Designing an antibody against a Streptomyces endonuclease VII domain protein

The target is an endonuclease VII domain-containing protein from Streptomyces, and the sequence used here may be just one domain of it. The site covers the end of a helix and the loop that follows, a stretch rich in glycine, cysteine and proline that finishes in charged residues.

Target sequence: MHLYKITPEQYSQLLEAQGGVCAICGRPPEERKRLAVDHCHSTHVVRALLCTACNLTVGRYERYHEAVAAYLAAYGSGNPLLKP

The binder is an antibody Fv, starting from: VH: DVQLQESGPSLVKPSQTLSLTCSVTGDTKTVYAWSWIRKFPGNRLEYMGYVLEFGVTRYNPSLKSRISITRDTSKNQYYLDLNSVTTEDTATYYCANKMGSYWGQGTLVTVSA VL: DIVLTQSPATLSVTPGNSVSLSCRASQSVSNRFHWYQQKSHESPRLLIKYASTLHSGIPSRFRGRGRGTRFRLSINSVETEDFGMYFCQQNKDGLATFGGGTKLEIK

Co-folded model of the target and the binder:
Amino acid sequence: MHLYKITPEQYSQLLEAQGGVCAICGRPPEERKRLAVDHCHSTHVVRALLCTACNLTVGRYERYHEAVAAYLAAYGSGNPLLKP
Amino acid sequence: DVQLQESGPSLVKPSQTLSLTCSVTGDTKTVYAWSWIRKFPGNRLEYMGYVLEFGVTRYNPSLKSRISITRDTSKNQYYLDLNSVTTEDTATYYCANKMGSYWGQGTLVTVSA
Amino acid sequence: DIVLTQSPATLSVTPGNSVSLSCRASQSVSNRFHWYQQKSHESPRLLIKYASTLHSGIPSRFRGRGRGTRFRLSINSVETEDFGMYFCQQNKDGLATFGGGTKLEIK
Repeated sequence: MHLYKITPEQYSQLLEAQGGVCAICGRPPEERKRLAVDHCHSTHVVRALLCTACNLTVGRYERYHEAVAAYLAAYGSGNPLLKP
Repeated sequence: DVQLQESGPSLVKPSQTLSLTCSVTGDTKTVYAWSWIRKFPGNRLEYMGYVLEFGVTRYNPSLKSRISITRDTSKNQYYLDLNSVTTEDTATYYCANKMGSYWGQGTLVTVSA
Repeated sequence: DIVLTQSPATLSVTPGNSVSLSCRASQSVSNRFHWYQQKSHESPRLLIKYASTLHSGIPSRFRGRGRGTRFRLSINSVETEDFGMYFCQQNKDGLATFGGGTKLEIK
């Protein structure tokens, strides 16, 4: 059963609350596509409706946010290999 | 049910910043995206932009250099700032949720010397 | 930029008769298209969302249809409370534009 643990009515409630757009980036879904139901993998809690890109972004952020922070700190002023 | 109410000055001088507040009451957990819309004399409606729960904004390109929409999450208030106004900005200003199911009553703002 | 052109500008009707209003988009908006009513001294009122879905509390005599670039709003058996302005709106990219409106008035 793959109803994303919410009813069609609950999906509609979230969609209306969000104004028909992704909860993070504010862009609508692509034509003929629906916003994805985002949920916590470990607790199964439903969070919001996201576009595909933001859904992937949240997943990757949860997994890699510390590494991303370190990366930006290290290379924010450019890569040392490329300095004159 | 959600109720929206615009507040702010009814008269603004040219070149100043028009600042309006939208106060939201009622079942506020049902709205996560908020819009500003204005109606010019002659019944022309213009969508100005929207702000999301977490602060991301999108603005009408015709206004992009002059408009700012912000929110105060603790007060359930949303703000419109429109810089460098001219008489052409005279309109009735509305706040609404992004879906358009709830609207404030509108506030007329006149830009005049 | 997506331009919505409404026709006619004014529509006169005797209560009890049916009418149809048109809105054309300069490019496809798929079904991301909505209809609003605005009476004198009132705020806009959402009638139809996503081209054909009746908003909660709106009488079933209102019907929307269309997709892409051509949309219509039908009012079956117009009632006296229906007179006022009607605006179409598209929000394909999240930002919206409105049509110029159709005034529905008593004949």

Residues are numbered sequentially along each chain, without an antibody numbering scheme. All structures and binding outcomes here are computed by a model, and none is measured. Each variant is built on, and compared with, the best design so far, called the reference. At first that is the starting antibody.

The predicted binding call for heavy-chain Tyr32→Asn + light-chain Ser30→His is no change. Heavy-chain residue 32, in CDR-H1, makes a backbone-to-backbone hydrogen bond with target Ala17, which asparagine keeps while giving up tyrosine's contact with Gln18. In CDR-L1, histidine adds a hydrogen bond to target Glu31. The effects may be small or may cancel, and the reference stays.

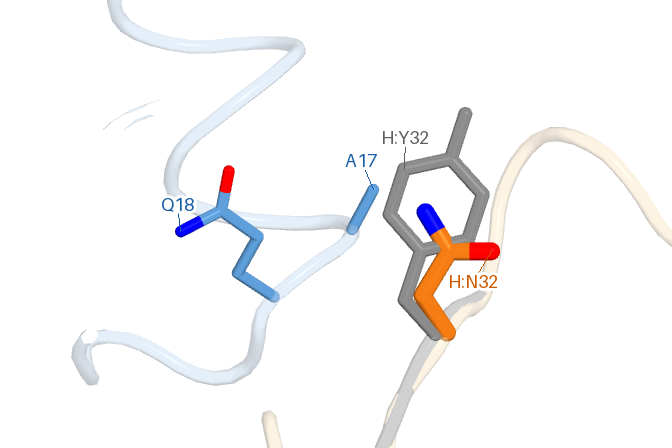
Heavy-chain Tyr32→Asn, with the old side chain in gray, the new one in orange, and target Ala17 and Gln18 in blue. Dashes in these pictures mark polar contacts in a single prediction; the text goes by what most predictions agree on, which may be fewer bonds.

The model says heavy-chain Leu52→Ile + light-chain Tyr50→Trp strengthens the interface. In CDR-H2, leucine rests on target Gly26, and isoleucine reaches Ile24 as well, although heavy-chain Val56 loses touch with target Cys25. In CDR-L2, tyrosine only grazes target Leu15 and Gly20, whereas the larger tryptophan ring settles against them. Better nonpolar packing at either position could explain the gain. Both changes enter the reference.

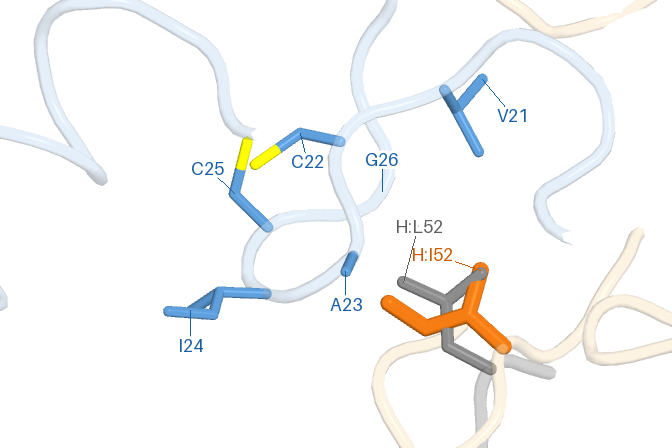
Heavy-chain Leu52→Ile beside the target loop from Val21 to Gly26.

After heavy-chain Tyr32→Thr + light-chain Asp93→Leu, the antibody is expected to bind about as before. Threonine keeps the backbone bond to target Ala17 and trades the ring's packing for a side-chain hydrogen bond to that same backbone. In CDR-L3, residue 93 only brushes target Pro28 either way. Heavy-chain Arg58 and Met99 lose their packing against target Arg27 and Gly19, respectively. Neither change is kept.

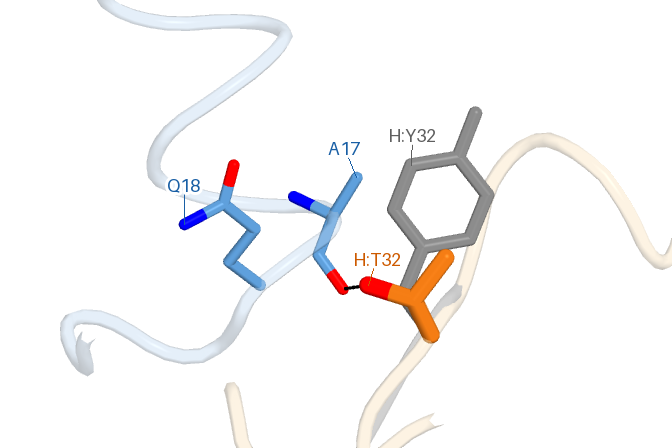
Heavy-chain Tyr32→Thr next to target Ala17 and Gln18.

The variant heavy-chain Tyr32→Arg + heavy-chain Arg58→Gly is predicted to lower affinity. The new arginine holds target Ala17 but misses Gln18. In CDR-H2, Arg58 lies against target Arg27 despite their like charges. Glycine removes that contact, and heavy-chain Tyr50 also loses its hydrogen bond to target Gly26. The packing of Arg58 may be worth more than its repulsion costs.

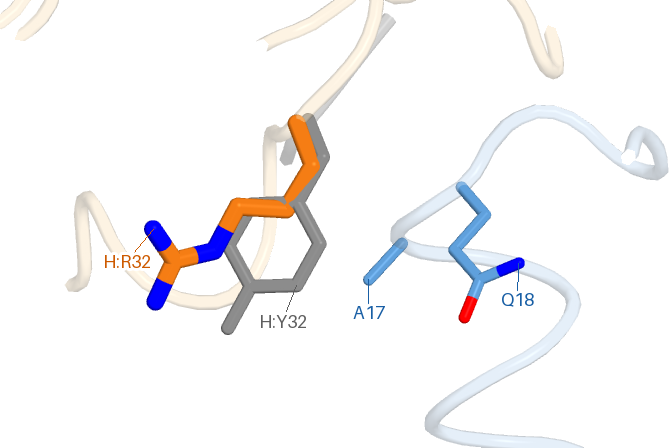
Heavy-chain Tyr32→Arg with target Ala17 and Gln18.

For heavy-chain Tyr32→Phe + heavy-chain Arg58→Gly, the computed call is a large loss. Phenylalanine likewise retains target Ala17 without Gln18, and glycine again abandons Arg27. This time light-chain Arg32 loses its hydrogen bond to the backbone of target Glu30. The shared glycine is the natural suspect in both variants, though it is never tested alone.

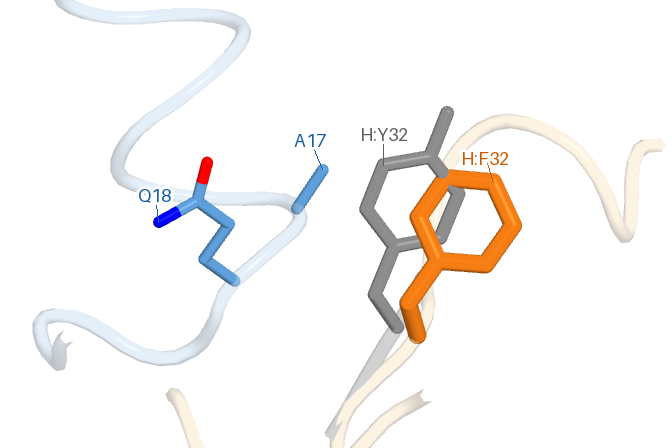
Heavy-chain Tyr32→Phe alongside target Ala17 and Gln18.

According to the model, heavy-chain Tyr50→Lys + light-chain Arg32→Val greatly weakens the interface. Lysine in CDR-H2 preserves tyrosine's hydrogen bond to the backbone of target Gly26, but has no ring. Valine in CDR-L1 touches target Pro28 and cannot replace arginine's bonds to the backbone of Pro29 and Glu30. Heavy-chain Lys98 also comes away from target Gly19 and Val21, so the damage may be spread across the site.

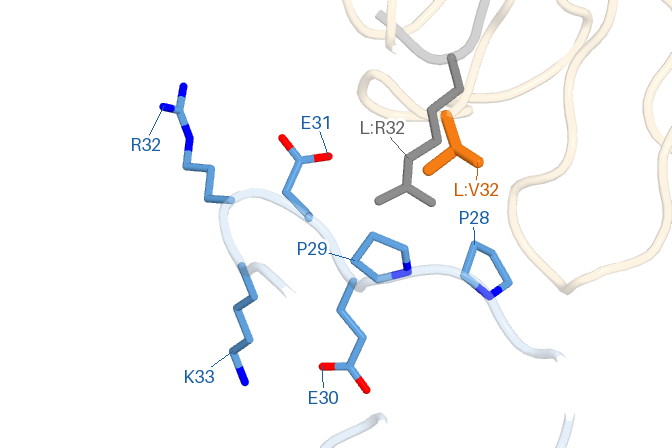
Light-chain Arg32→Val near the target stretch from Pro28 to Lys33.

With heavy-chain Arg58→Asp + light-chain Arg32→Asn, binding is expected to be looser. Aspartate turns the like-charge pairing with target Arg27 into a salt bridge, while the short asparagine loses arginine's hold on target Pro29 and Glu30. Complementary charge is not enough to carry this pair, perhaps because both long side chains supplied useful packing.

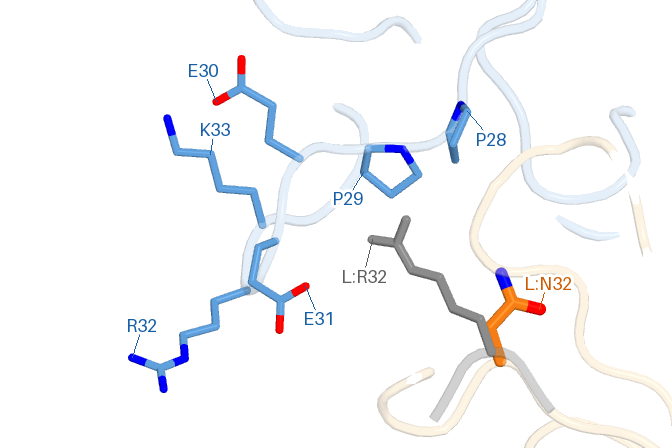
Light-chain Arg32→Asn with target Pro28 through Lys33.

The variant heavy-chain Ile52→Tyr + light-chain Asp93→Tyr is modelled as sharply affinity-lowering. In the reference, isoleucine fits against target Ile24 and Gly26, and aspartate hardly reaches Pro28. The model cannot place the variant reliably, so there are no new contacts to interpret. A bulky ring may crowd the loop at position 52, but that is a guess.

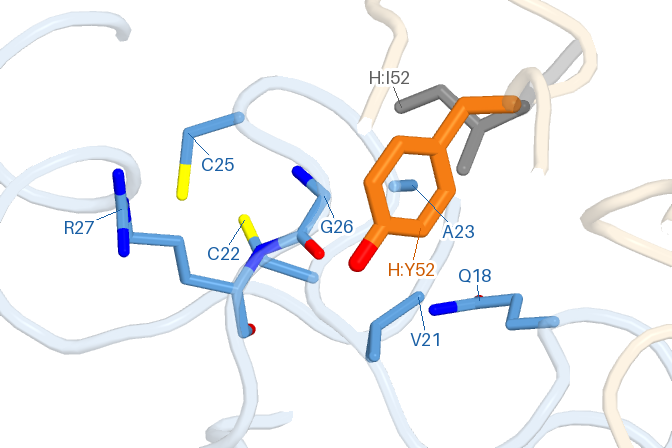
Heavy-chain Ile52→Tyr laid onto the reference pose, near target Val21, Cys25 and Gly26.

The predicted call on heavy-chain Lys98→Ile + light-chain Gly94→Arg is a large loss. In CDR-H3, isoleucine covers target Gly19 and Val21 just as lysine does. In CDR-L3, glycine skims target Val21 and Pro28, and arginine finds no lasting partner. The contacts do not explain the drop, which might reflect the loss of lysine's charge or glycine's flexibility.

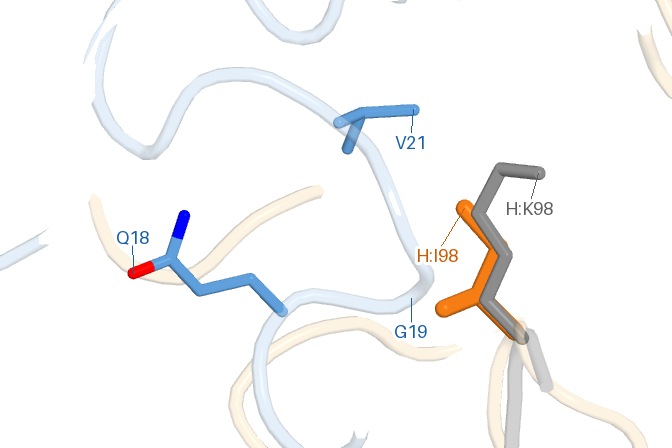
Heavy-chain Lys98→Ile beside target Gln18, Gly19 and Val21.

The model finds that heavy-chain Phe54→Ile + light-chain Arg32→Thr leaves the interface about as strong as before. In CDR-H2, phenylalanine scarcely meets target Ala23, while isoleucine packs against Ile24 and neighboring heavy-chain Ile52 picks up Ala23. Threonine surrenders the bonds to target Pro29 and Glu30. Either the added packing compensates, or the arginine matters less than its contacts suggest. The reference stays.

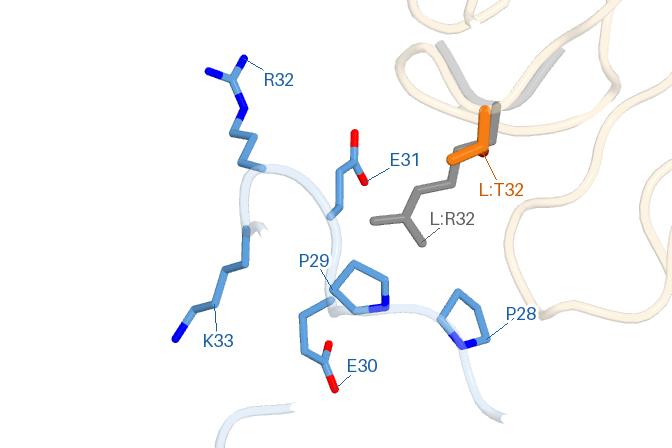
Light-chain Arg32→Thr and the target segment from Pro28 to Lys33.

After heavy-chain Tyr50→Gln + light-chain Arg32→Phe, the antibody is predicted to bind far more loosely. Glutamine loses the hydrogen bond to target Gly26 and makes only glancing contact there. Phenylalanine still leans on target Pro29 but cannot donate arginine's hydrogen bonds. Since the previous variant tolerates losing those bonds, suspicion falls more on the missing tyrosine.

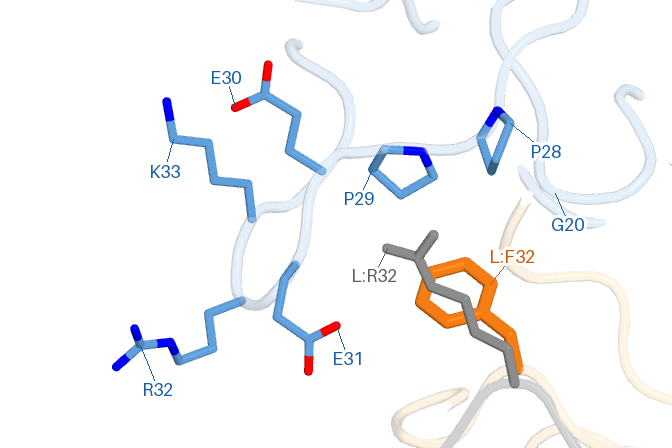
Light-chain Arg32→Phe with target Gly20 and Pro28 through Lys33.

The variant heavy-chain Lys98→Glu + light-chain Ser28→Thr is computed to cut affinity steeply. Glutamate reverses the charge and keeps target Gly19 while losing Val21. Threonine in CDR-L1 gives up only a faint touch on target Glu31. Light-chain Arg32 also shifts from target Pro29 and Glu30 toward Gly20 and Pro28. With the serine so peripheral, the lysine change seems the likelier cause.

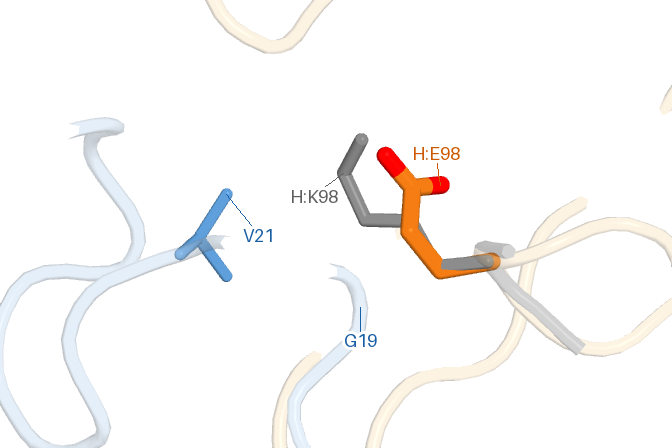
Heavy-chain Lys98→Glu next to target Gly19 and Val21.

The modelled binding call for heavy-chain Tyr32→Lys + light-chain Ser30→Gly is a gain. Lysine keeps the backbone bond and packing with target Ala17 and drops Gln18. Light-chain residue 30 now only grazes target Glu31, as either serine or glycine. No new contact accounts for the result. Positive charge might suit the helix end near target Glu16, or glycine might relax CDR-L1. Both changes are carried forward.

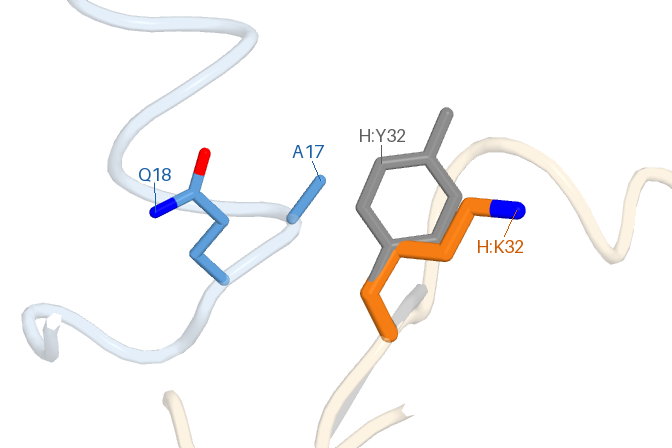
Heavy-chain Tyr32→Lys beside target Ala17 and Gln18.

The model says heavy-chain Lys32→Leu + heavy-chain Lys98→Gly weakens the interface. Leucine recovers contact with target Gln18, but glycine has no side chain to lay across Gly19 and Val21. Light-chain Arg32 also leaves target Pro29 for the backbone of Gly20. The uncovered patch plausibly costs more than leucine adds, though either lost charge could contribute.

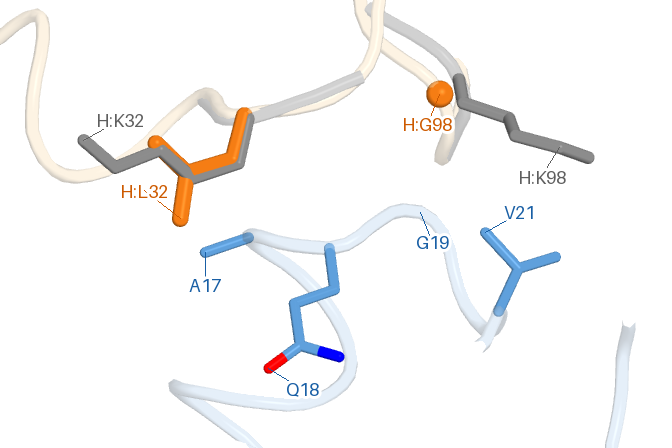
Heavy-chain Lys32→Leu + heavy-chain Lys98→Gly with target Ala17, Gln18, Gly19 and Val21.

Following heavy-chain Lys32→Gln + light-chain Asp93→Tyr, looser binding is expected. Glutamine still touches target Ala17, but the backbone hydrogen bond is gone, and tyrosine engages target Pro28 no better than aspartate does. Heavy-chain Arg58 stops packing against target Arg27. These losses may outweigh a new bond from heavy-chain Lys98 to the backbone of target Gly19.

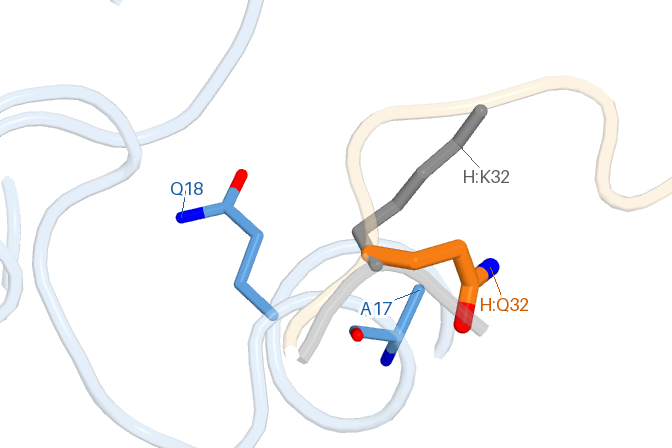
Heavy-chain Lys32→Gln near target Ala17 and Gln18.

The variant heavy-chain Tyr50→Phe + heavy-chain Phe54→Asn is predicted to preserve affinity. Without its hydroxyl, the ring at 50 loses the bond to target Gly26 but packs against Val21 and Gly26. Asparagine bonds to the backbone of target Ile24, and heavy-chain Arg58 to that of Gly26. This suggests that the ring matters more than the hydroxyl, although the new bonds may be compensating. The reference is unchanged.

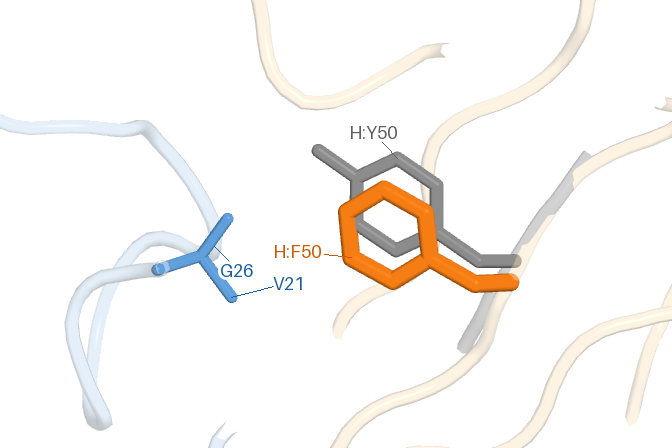
Heavy-chain Tyr50→Phe with target Val21 and Gly26.

For heavy-chain Tyr50→Val + heavy-chain Lys98→Asn, the computed call is a large loss. Valine appears too short to reach target Gly26. Asparagine touches target Gly19 and bonds to its backbone, but lets go of Val21. New contacts elsewhere, including a bond from light-chain Arg32 to the backbone of target Lys33, apparently cannot make up for shortening both side chains.

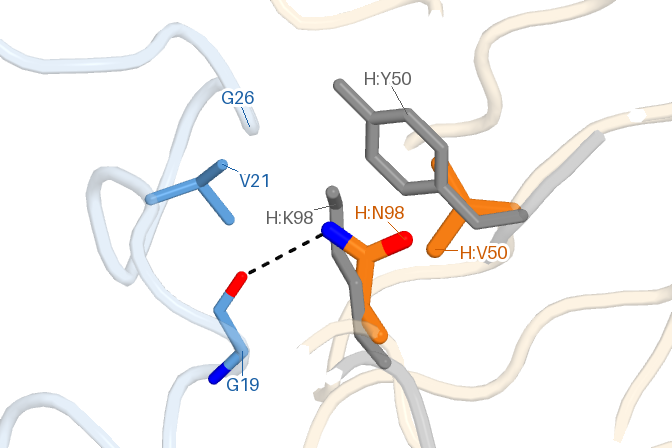
Heavy-chain Tyr50→Val + heavy-chain Lys98→Asn beside target Gly19, Val21 and Gly26.

In the model, heavy-chain Lys32→Asp + light-chain Gly94→Leu weakens the interface. Aspartate keeps the bond to target Ala17 and adds Gln18, and leucine reaches target Arg27 where glycine only skims Pro28. Heavy-chain Tyr50 gains packing on target Val21 and Gly26, while heavy-chain Lys98 loses Val21. That shift, the reversed charge or a stiffer CDR-L3 could offset the added contacts.

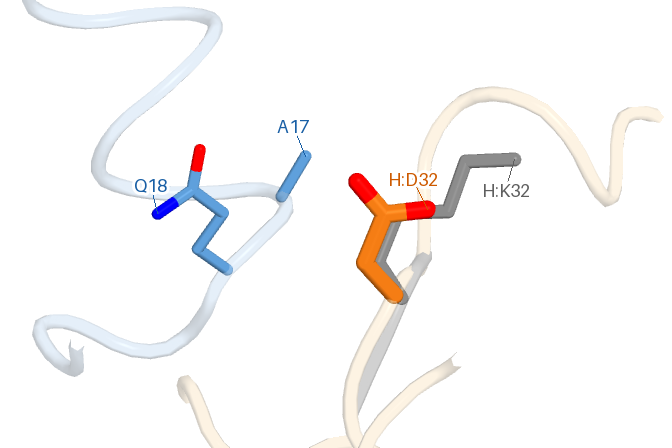
Heavy-chain Lys32→Asp alongside target Ala17 and Gln18.

The best design overall carries heavy-chain Tyr32→Lys + Leu52→Ile and light-chain Ser30→Gly + Tyr50→Trp. It is predicted to bind better than the starting antibody, and its interface is modelled with confidence.

Final sequence: VH: DVQLQESGPSLVKPSQTLSLTCSVTGDTKTVKAWSWIRKFPGNRLEYMGYVIEFGVTRYNPSLKSRISITRDTSKNQYYLDLNSVTTEDTATYYCANKMGSYWGQGTLVTVSA VL: DIVLTQSPATLSVTPGNSVSLSCRASQSVGNRFHWYQQKSHESPRLLIKWASTLHSGIPSRFRGRGRGTRFRLSINSVETEDFGMYFCQQNKDGLATFGGGTKLEIK

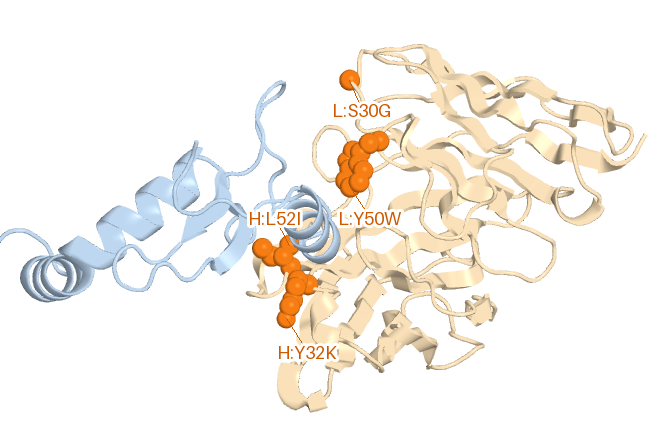
The final complex, with the target in pale blue, the antibody in pale orange and side chains that differ from the start as orange spheres.

The predictions favor an antibody that packs closely along the target's helix end and loop and hydrogen bonds to their exposed backbone. Because changes always come in pairs, preferences at single positions remain inferences. At the helix end, the favored design sets light-chain Trp50 against target Leu15 and Glu16, pairs light-chain framework Lys49 with Glu16 in a salt bridge, and lays heavy-chain Met99 over Glu16 and Gly19. Heavy-chain residue 32 holds target Ala17 through its backbone and accepts several side chains, with lysine in the best combination.

Along the loop, the model favors heavy-chain lysine at 98 over target Gly19 and Val21, an aromatic ring at heavy-chain 50 beside Gly26, isoleucine at heavy-chain 52 against Ile24 and Gly26, and arginine at heavy-chain 58 against Arg27. Light-chain Arg32 reaches the backbone of target Pro29, though it appears replaceable in at least one pairing.

The predictions argue against replacing heavy-chain Lys98, removing the ring at heavy-chain 50, or shortening heavy-chain Arg58 just to relieve a like-charge pairing. More tentatively, they also disfavor tyrosine at heavy-chain 52 or light-chain 93, and large side chains in place of light-chain Gly94.